The target is a nitroreductase family protein from Muribaculaceae.

Target sequence: MSLGSKKRRPFTELFYDRDFEHPLSPKNRFGLALEMMRLAPSSTNSQPWRAVVADDTVHFYYKPLSKSSVLDCGIGICHFHETEKYQSHNGKFFKATCPPVSHESWKYLYSYKSNS

Starting nanobody, numbered sequentially along the chain: QVQLVESGGGSVQAGGSLRLSCAASGNLDVIVVFGWFRQAPGKEREGVAALALIFGSTYYADSVKGRFTVSLDNAKNTVYLQMNSLKPEDTALYYCAASPWFDSTGVLNESEYDYWGQGTQVTVSA

Predicted structure:
């Protein structure tokens, strides 16, 4: 049993292209912002953030590992957002009424649509 | 569709405090930001404070920083604006607003908000 693992999950385990069956390339237009999300701190290093990229939109999910997972995911999204702003990339957050891509256990949280 | 109803306005002397309430109802599942705006007679409506639900972050106009606090009671779906150390310049009609879209660079810009209350009057006498 590994509590508070120090190991960082690879980019392709966290981020996906169009659906949860296709890992996202780190060269994607959101690659740097998602990389900063991947490196964000989380409770016990749980790294609960997940994302699916569809065209100009990122759909954020969290793996519900503990009561803190939703907050940790929010911290990760903040790192993503600050990196988008650092690159002078603009966009808007919204919440779809249904998960844009279904997953049996990962919970949809927010989406980000780039303004181009 | 979202309905917003403000309350808690009134008259107070300079240095006093008021707490505004904004009761939200309807399809709140899609709302990601709440904002408070104000309009003094003869002036354009201006952003005062905002609460972005995604981060739990708050934003304030420079003129109210340190005096005003925005908060949310999730159980009551009610957004509050605590206004302390009130000045005559704070006299205005105060509006609650909500949006299904959040852009941090425009969070105090009225054009970013889709839903609006009818407003509650705050009058601060010298």
């Amino acid at each position: 049993m590994s509590l508070g693992s120090k190991k960082r999950r690879p980019f392709t385990e966290l981020f996906y292209d169009r659906d949860f069956e296709h890992p996202l390339s780190p060269k994607n237009r959101f690659g740097l912002a998602l990389e900063m999300m991947r490196l964000a701190p989380s409770s016990t290093n749980s790294q609960p953030w997940r994302a699916v990229v569809a065209d100009d939109t990122v759909h954020f999910y969290y793996k519900p590992l503990s009561k803190s997972s939703v907050l940790d995911c929010g911290i990760g999204i903040c790192h993503f957002h600050e990196t988008e702003k650092y690159q002078s990339h603009n966009g808007k957050f919204f919440k779809a009424t249904c998960p844009p891509v279904s997953h049996e256990s990962w919970k949809y949280l927010y989406s980000y649509k780039s303004n181009s | 569709q979202v309905q917003l109803v403000e309350s808690g306005g009134g008259s107070v002397q300079a240095g006093g405090s008021l707490r505004l309430s904004c009761a939200a109802s309807g399809n709140l599942d899609v709302i990601v930001v709440f904002g408070w705006f104000r309009q003094a007679p003869g002036k354009e409506r201006e952003g005062v404070a905002a609460l972005a639900l995604i981060f739990g972050s708050t934003y304030y106009a420079d003129s109210v920083k340190g005096r005003f606090t925005v908060s949310l009671d999730n159980a009551k779906n009610t957004v509050y604006l605590q206004m302390n150390s009130l000045k005559p310049e704070d006299t205005a009609l105060y509006y609650c607003a909500a949006s299904p879209w959040f852009d941090s660079t425009g969070v105090l810009n009225e054009s970013e908000y889709d839903y609006w209350g009818q407003g509650t009057q705050v009058t601060v006498s010298a």

All structures and binding outcomes described here were predicted by computation, and none was measured.

The first mutant, F55L+P100D, came out far behind the starting design in the prediction. F55 in CDR2 had packed against the target's helical I77, C78 and H81 and strand residue F93, while P100 in CDR3 only grazed the target. No reliable pose emerged, so the smaller leucine and the new charge could not be judged separately.

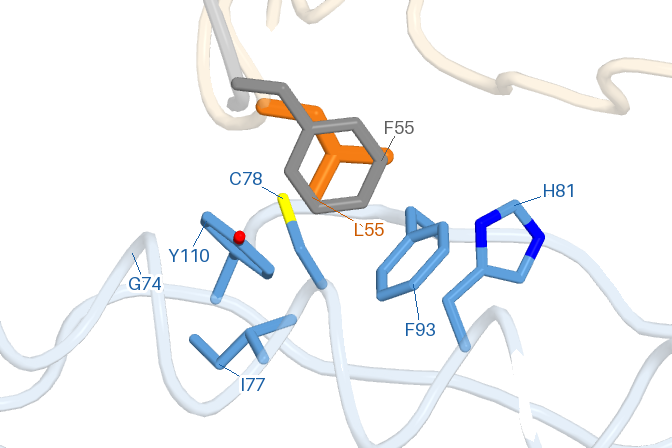
F55L, with the old side chain gray, the new one orange and target residues, including I77, C78, H81 and F93, blue. Here and below, any dashes link polar atoms that lie close in one sampled model; the text counts only contacts that most of the models share.

Predicted affinity fell with V32P+D103R. V32 in CDR1 had rested on the target's F94 and Y110, whereas proline only skimmed F93 and Y110. In CDR3, R103 gained hydrogen bonds to the target's N115 and N90 backbone, but brought positive charge close to its K92, which lost a salt bridge to the binder's E112. Repulsion and poorer packing may both have contributed.

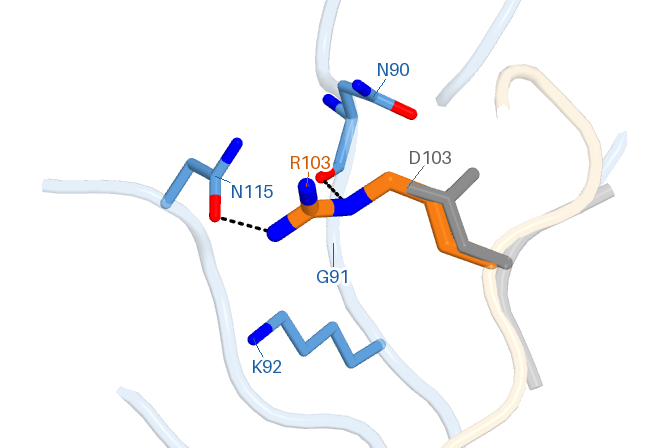
D103R with target residues N90, G91, K92 and N115.

V30L+F55L was less likely to bind, by the model. L30 in CDR1 gained packing on the target's T97, but L55 left the helix for Y110. The binder's V32 lost that tyrosine, and its I54 picked up F94. These new contacts apparently did not make up for the old ones.

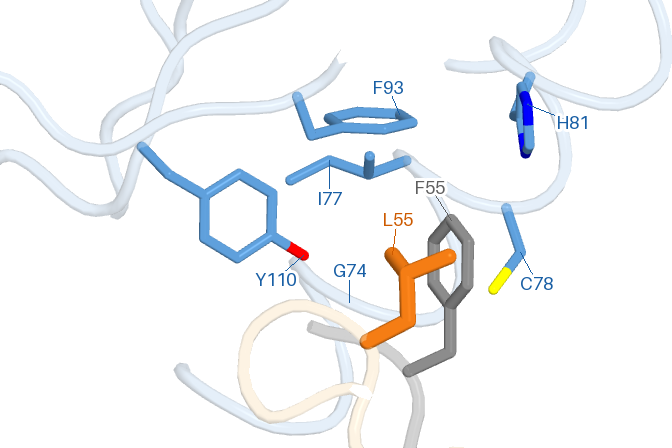
F55L with target residues including I77, C78, H81 and Y110.

F55H+F102L was predicted to be severely damaging and yielded no dependable pose. F102 in CDR3 had packed on the target's F93 and formed a backbone-to-backbone hydrogen bond with it. Both replaced phenylalanines had touched F93, so the mutant probably weakened a shared hydrophobic cluster.

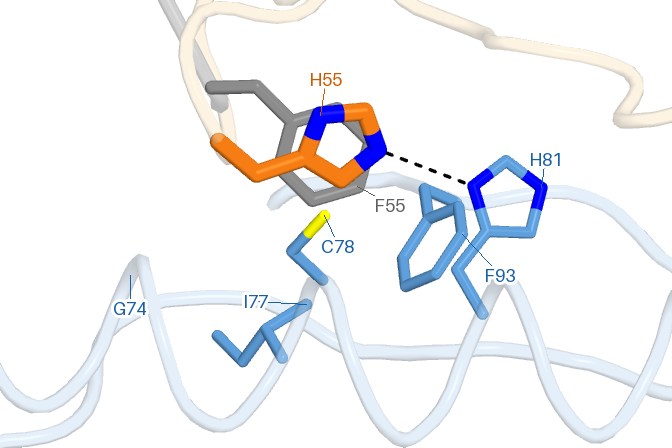
F55H with target residues including I77, C78, H81 and F93.

F55L+S104Y came out behind in the prediction. In CDR3, tyrosine packed on the target's H81 and K85, which serine had hardly reached. L55, however, retained only C78, suggesting that leucine could not cover the surface spanned by the ring.

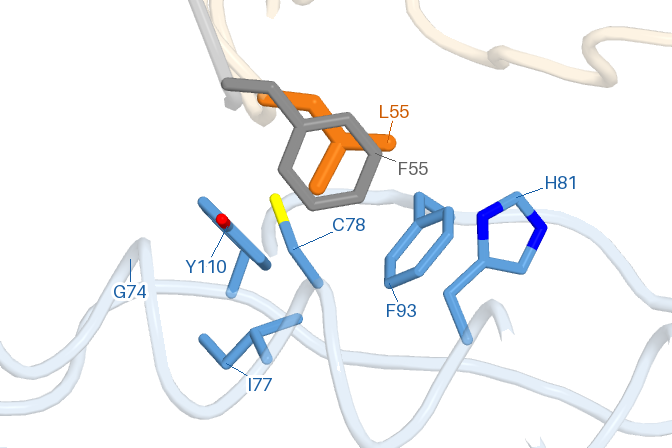
F55L with target residues including C78, H81 and F93.

With V32D+F102I, predicted affinity dropped sharply, and the model could not place the binder confidently. Aspartate put a charge where valine had met the target's aromatic F94 and Y110, and isoleucine removed the ring that had lain against F93. Either could have been costly.

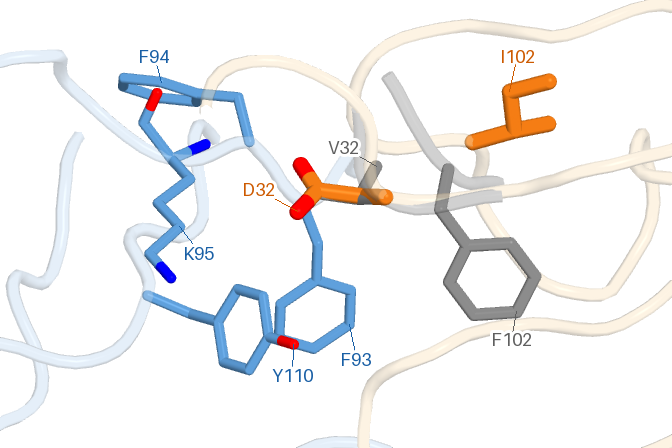
V32D+F102I laid onto the earlier design's pose, with target residues F93, F94, K95 and Y110.

I54W alone made binding far less likely, by the model. I54 in CDR2 had packed on the target's F93 and Y110, with a backbone hydrogen bond to Y110. No trustworthy pose remained, perhaps because the indole was too bulky for that space.

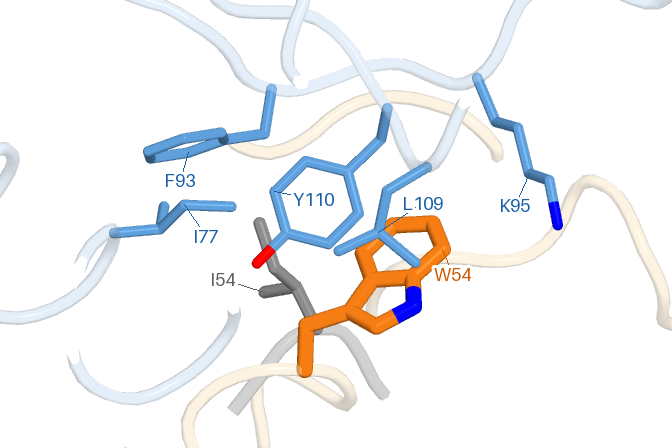
I54W with target residues including I77, F93 and Y110.

F102I+E112A finished far behind in the prediction. I102 kept the backbone hydrogen bond to the target's F93 but lost the packing, and A112 in CDR3 could not form the salt bridge to K92. The binder's W101 also came away from the target's F94. The backbone bond evidently could not compensate for these losses.

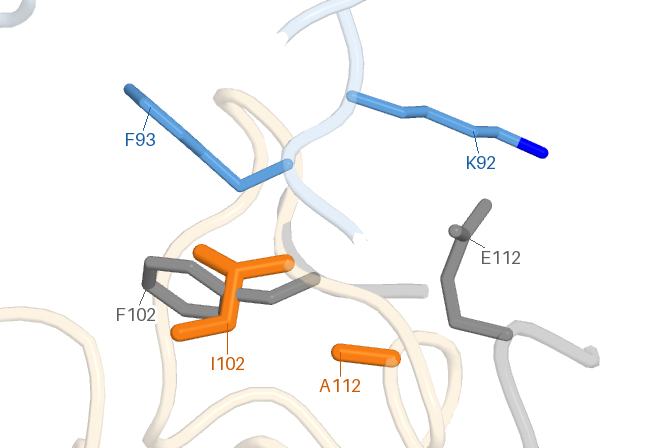
F102I+E112A with target residues K92 and F93.

P100L was predicted to be advantageous and became the running best. Like proline, leucine only brushed the target's F93 and F94, so the contacts did not explain the gain. Releasing proline's backbone constraint may have helped CDR3 settle.

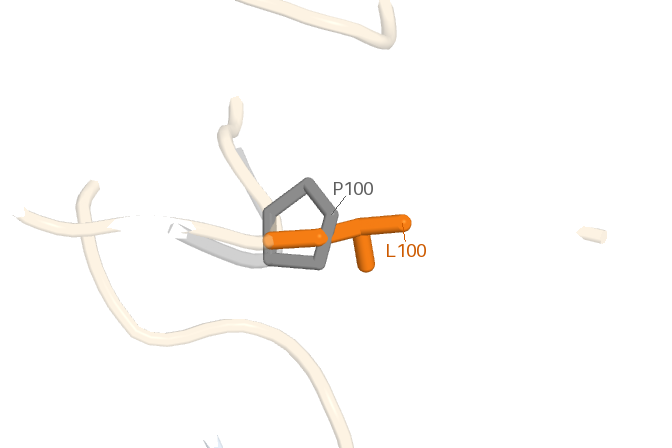
P100L, with no target residue close enough to be drawn.

Predicted affinity fell when L100E was made on that design. The faint contacts with the target's F93 and F94 were unchanged. Since glutamate also lacks proline's constraint, leucine's hydrophobic character probably mattered too.

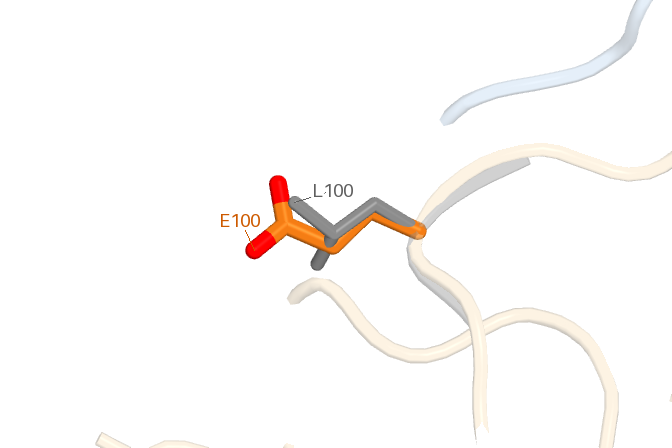
L100E, with no target residue near enough to be shown.

W101E+G106K came out ahead in the prediction and was carried forward. Tryptophan had packed on the target's K92, F94 and K113. Glutamate kept only K92, but added a salt bridge to it. K106, also in CDR3, made no steady target contact, any more than glycine had. The charge pair was the likelier explanation, although neither replacement was tried alone.

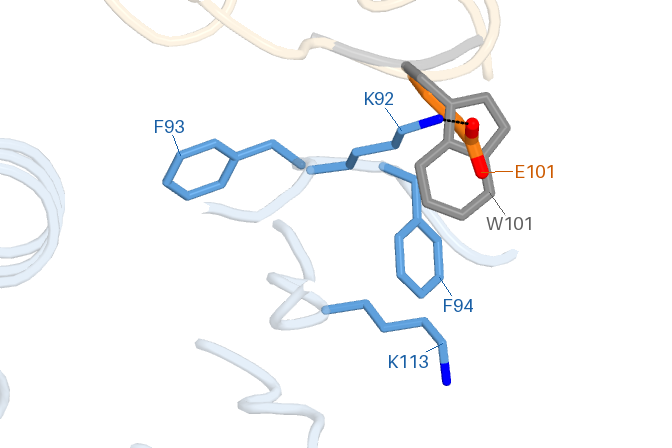
W101E with target residues K92, F93, F94 and K113.

The model rated F55Q+E112D much less likely to bind than the running best. Polar Q55 held only the target's C78, while the binder's I54 picked up I77. The shorter D112 lost the salt bridge to the target's K92, and the binder's E101 no longer packed there. Both the helix and strand contacts had thinned.

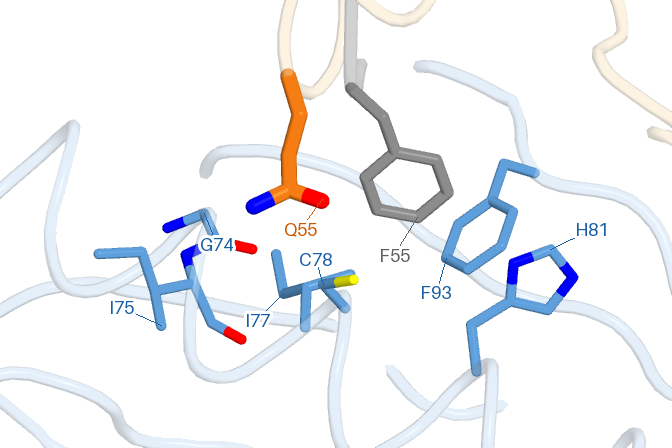
F55Q with target residues including I77, C78, H81 and F93.

Predicted affinity rose with V30N+S104E, making it the running best. Where valine had made only glancing contact, N30 hydrogen-bonded to the target's T97 and K95 backbone. E104 reached farther than serine, packing on the target's H81 and K85 and forming a salt bridge with the lysine. Either set of polar contacts could have supplied the gain.

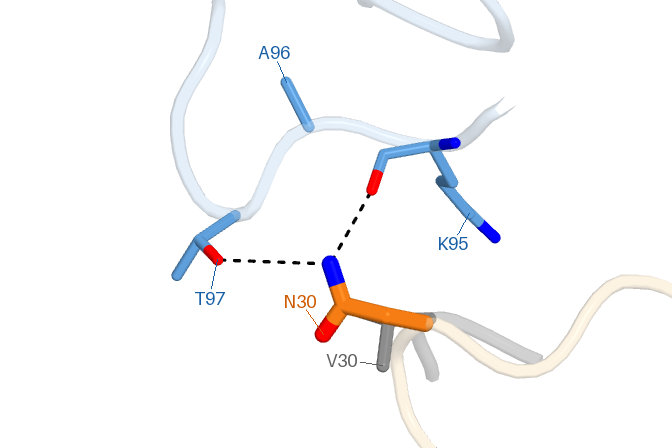
V30N with target residues K95, A96 and T97.

L53Y+E101I was predicted to be damaging. Tyrosine in CDR2 touched the target's Y110 as lightly as leucine had. I101 still packed on the target's K92 but could not pair with its charge, which supported the idea that the salt bridge was what made glutamate useful there.

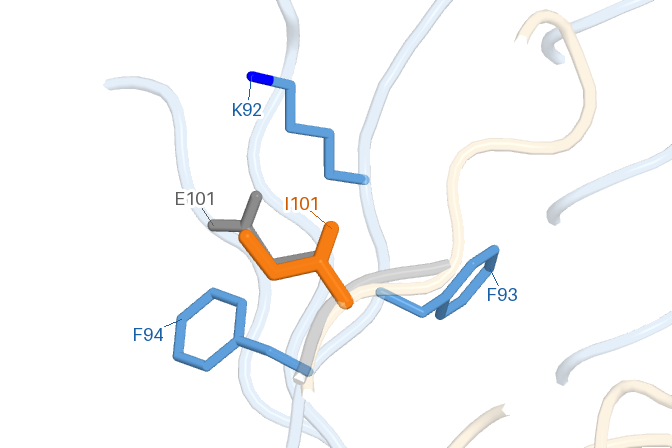
E101I with target residues K92, F93 and F94.

N30G+F55Y was more likely to bind, by the model, and took over as the running best. G30 gave up asparagine's hydrogen bonds. Y55 lost the target's F93 but kept I77, C78 and H81, reached G74 and hydrogen-bonded to H81. The binder's L53 gained a backbone hydrogen bond to the target's Y110, while its E104 came near the like-charged E82. A better fit on the helix plausibly outweighed the costs, though glycine may also have helped.

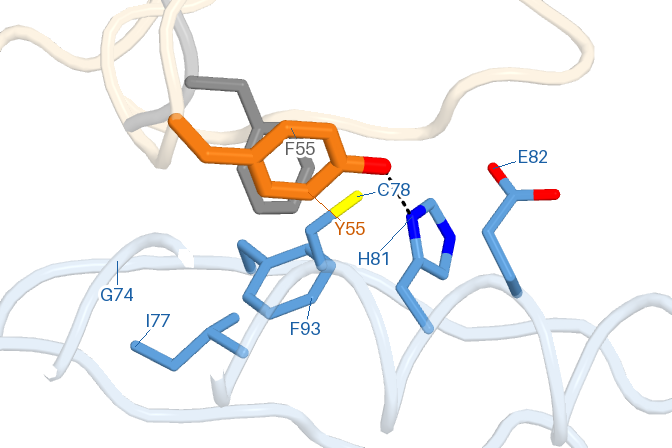
F55Y with target residues including G74, I77, C78 and H81.

Y55Q+T105E fell far behind in the prediction, with no credible pose. Glutamine can form hydrogen bonds but lacks the broad ring that had covered the target's helix. T105 in CDR3 had scarcely touched the target's N90, and the effect of adding charge there remained unclear.

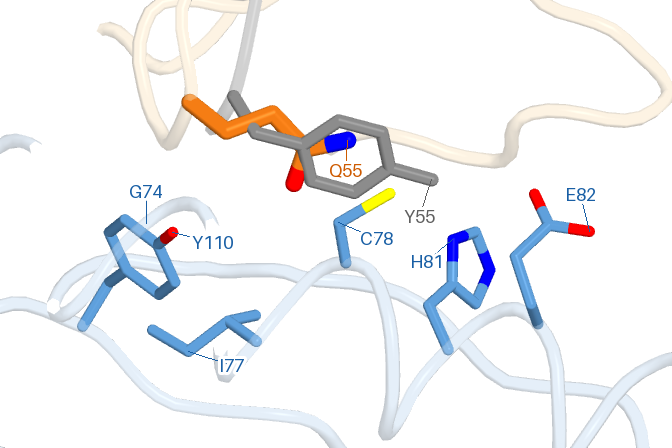
Y55Q with target residues including G74, I77, C78 and H81.

Predicted affinity fell steeply with Y55F+E104D. F55 regained the target's F93 but lost G74 and the hydrogen bond to H81. D104 kept its contact with H81 and its salt bridge to the target's K85, but no longer packed on that lysine. The hydroxyl and glutamate's longer reach may both have mattered, although these modest changes did not fully explain so large a drop.

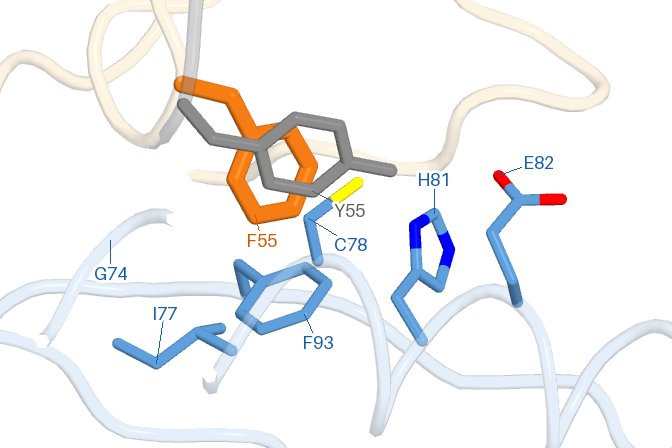
Y55F with target residues including G74, I77, H81 and F93.

The best design overall was the one obtained with N30G+F55Y. It differed from the start by V30G+F55Y+P100L+W101E+S104E+G106K and came out far ahead of it in the prediction, with a confidently modelled interface.

Final sequence: QVQLVESGGGSVQAGGSLRLSCAASGNLDGIVVFGWFRQAPGKEREGVAALALIYGSTYYADSVKGRFTVSLDNAKNTVYLQMNSLKPEDTALYYCAASLEFDETKVLNESEYDYWGQGTQVTVSA

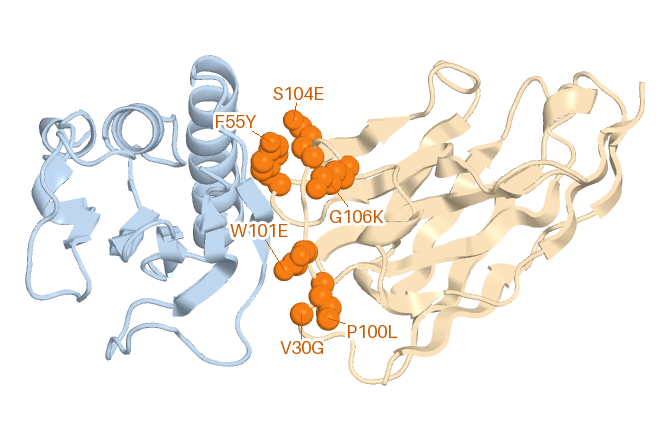
The whole final complex, with the target pale blue, the binder pale orange and side chains that differ from the start as orange spheres.

Against this target, the predictions favored a hydrophobic core flanked by acidic side chains. Binder position 55 did best with tyrosine, whose ring covered the target's helix at G74, I77, C78 and H81, with a hydrogen bond to H81. The binder's V32, I54 and F102 packed on the aromatic strand surface of F93, F94 and Y110, supported by backbone hydrogen bonds from L53 and F102. Glutamates at binder positions 101 and 104 paired with the target's K92 and K85, and the binder's D103 lay against K92. Leucine was preferred at 100 despite making little contact.

The predictions argued against tryptophan at binder position 54 and an acid at 100. Mutants with leucine, histidine or glutamine at 55, an aliphatic residue at 102, proline or aspartate at 32, arginine at 103, or a shortened E112 or E104 also fared worse, although each of those warnings rested on paired replacements.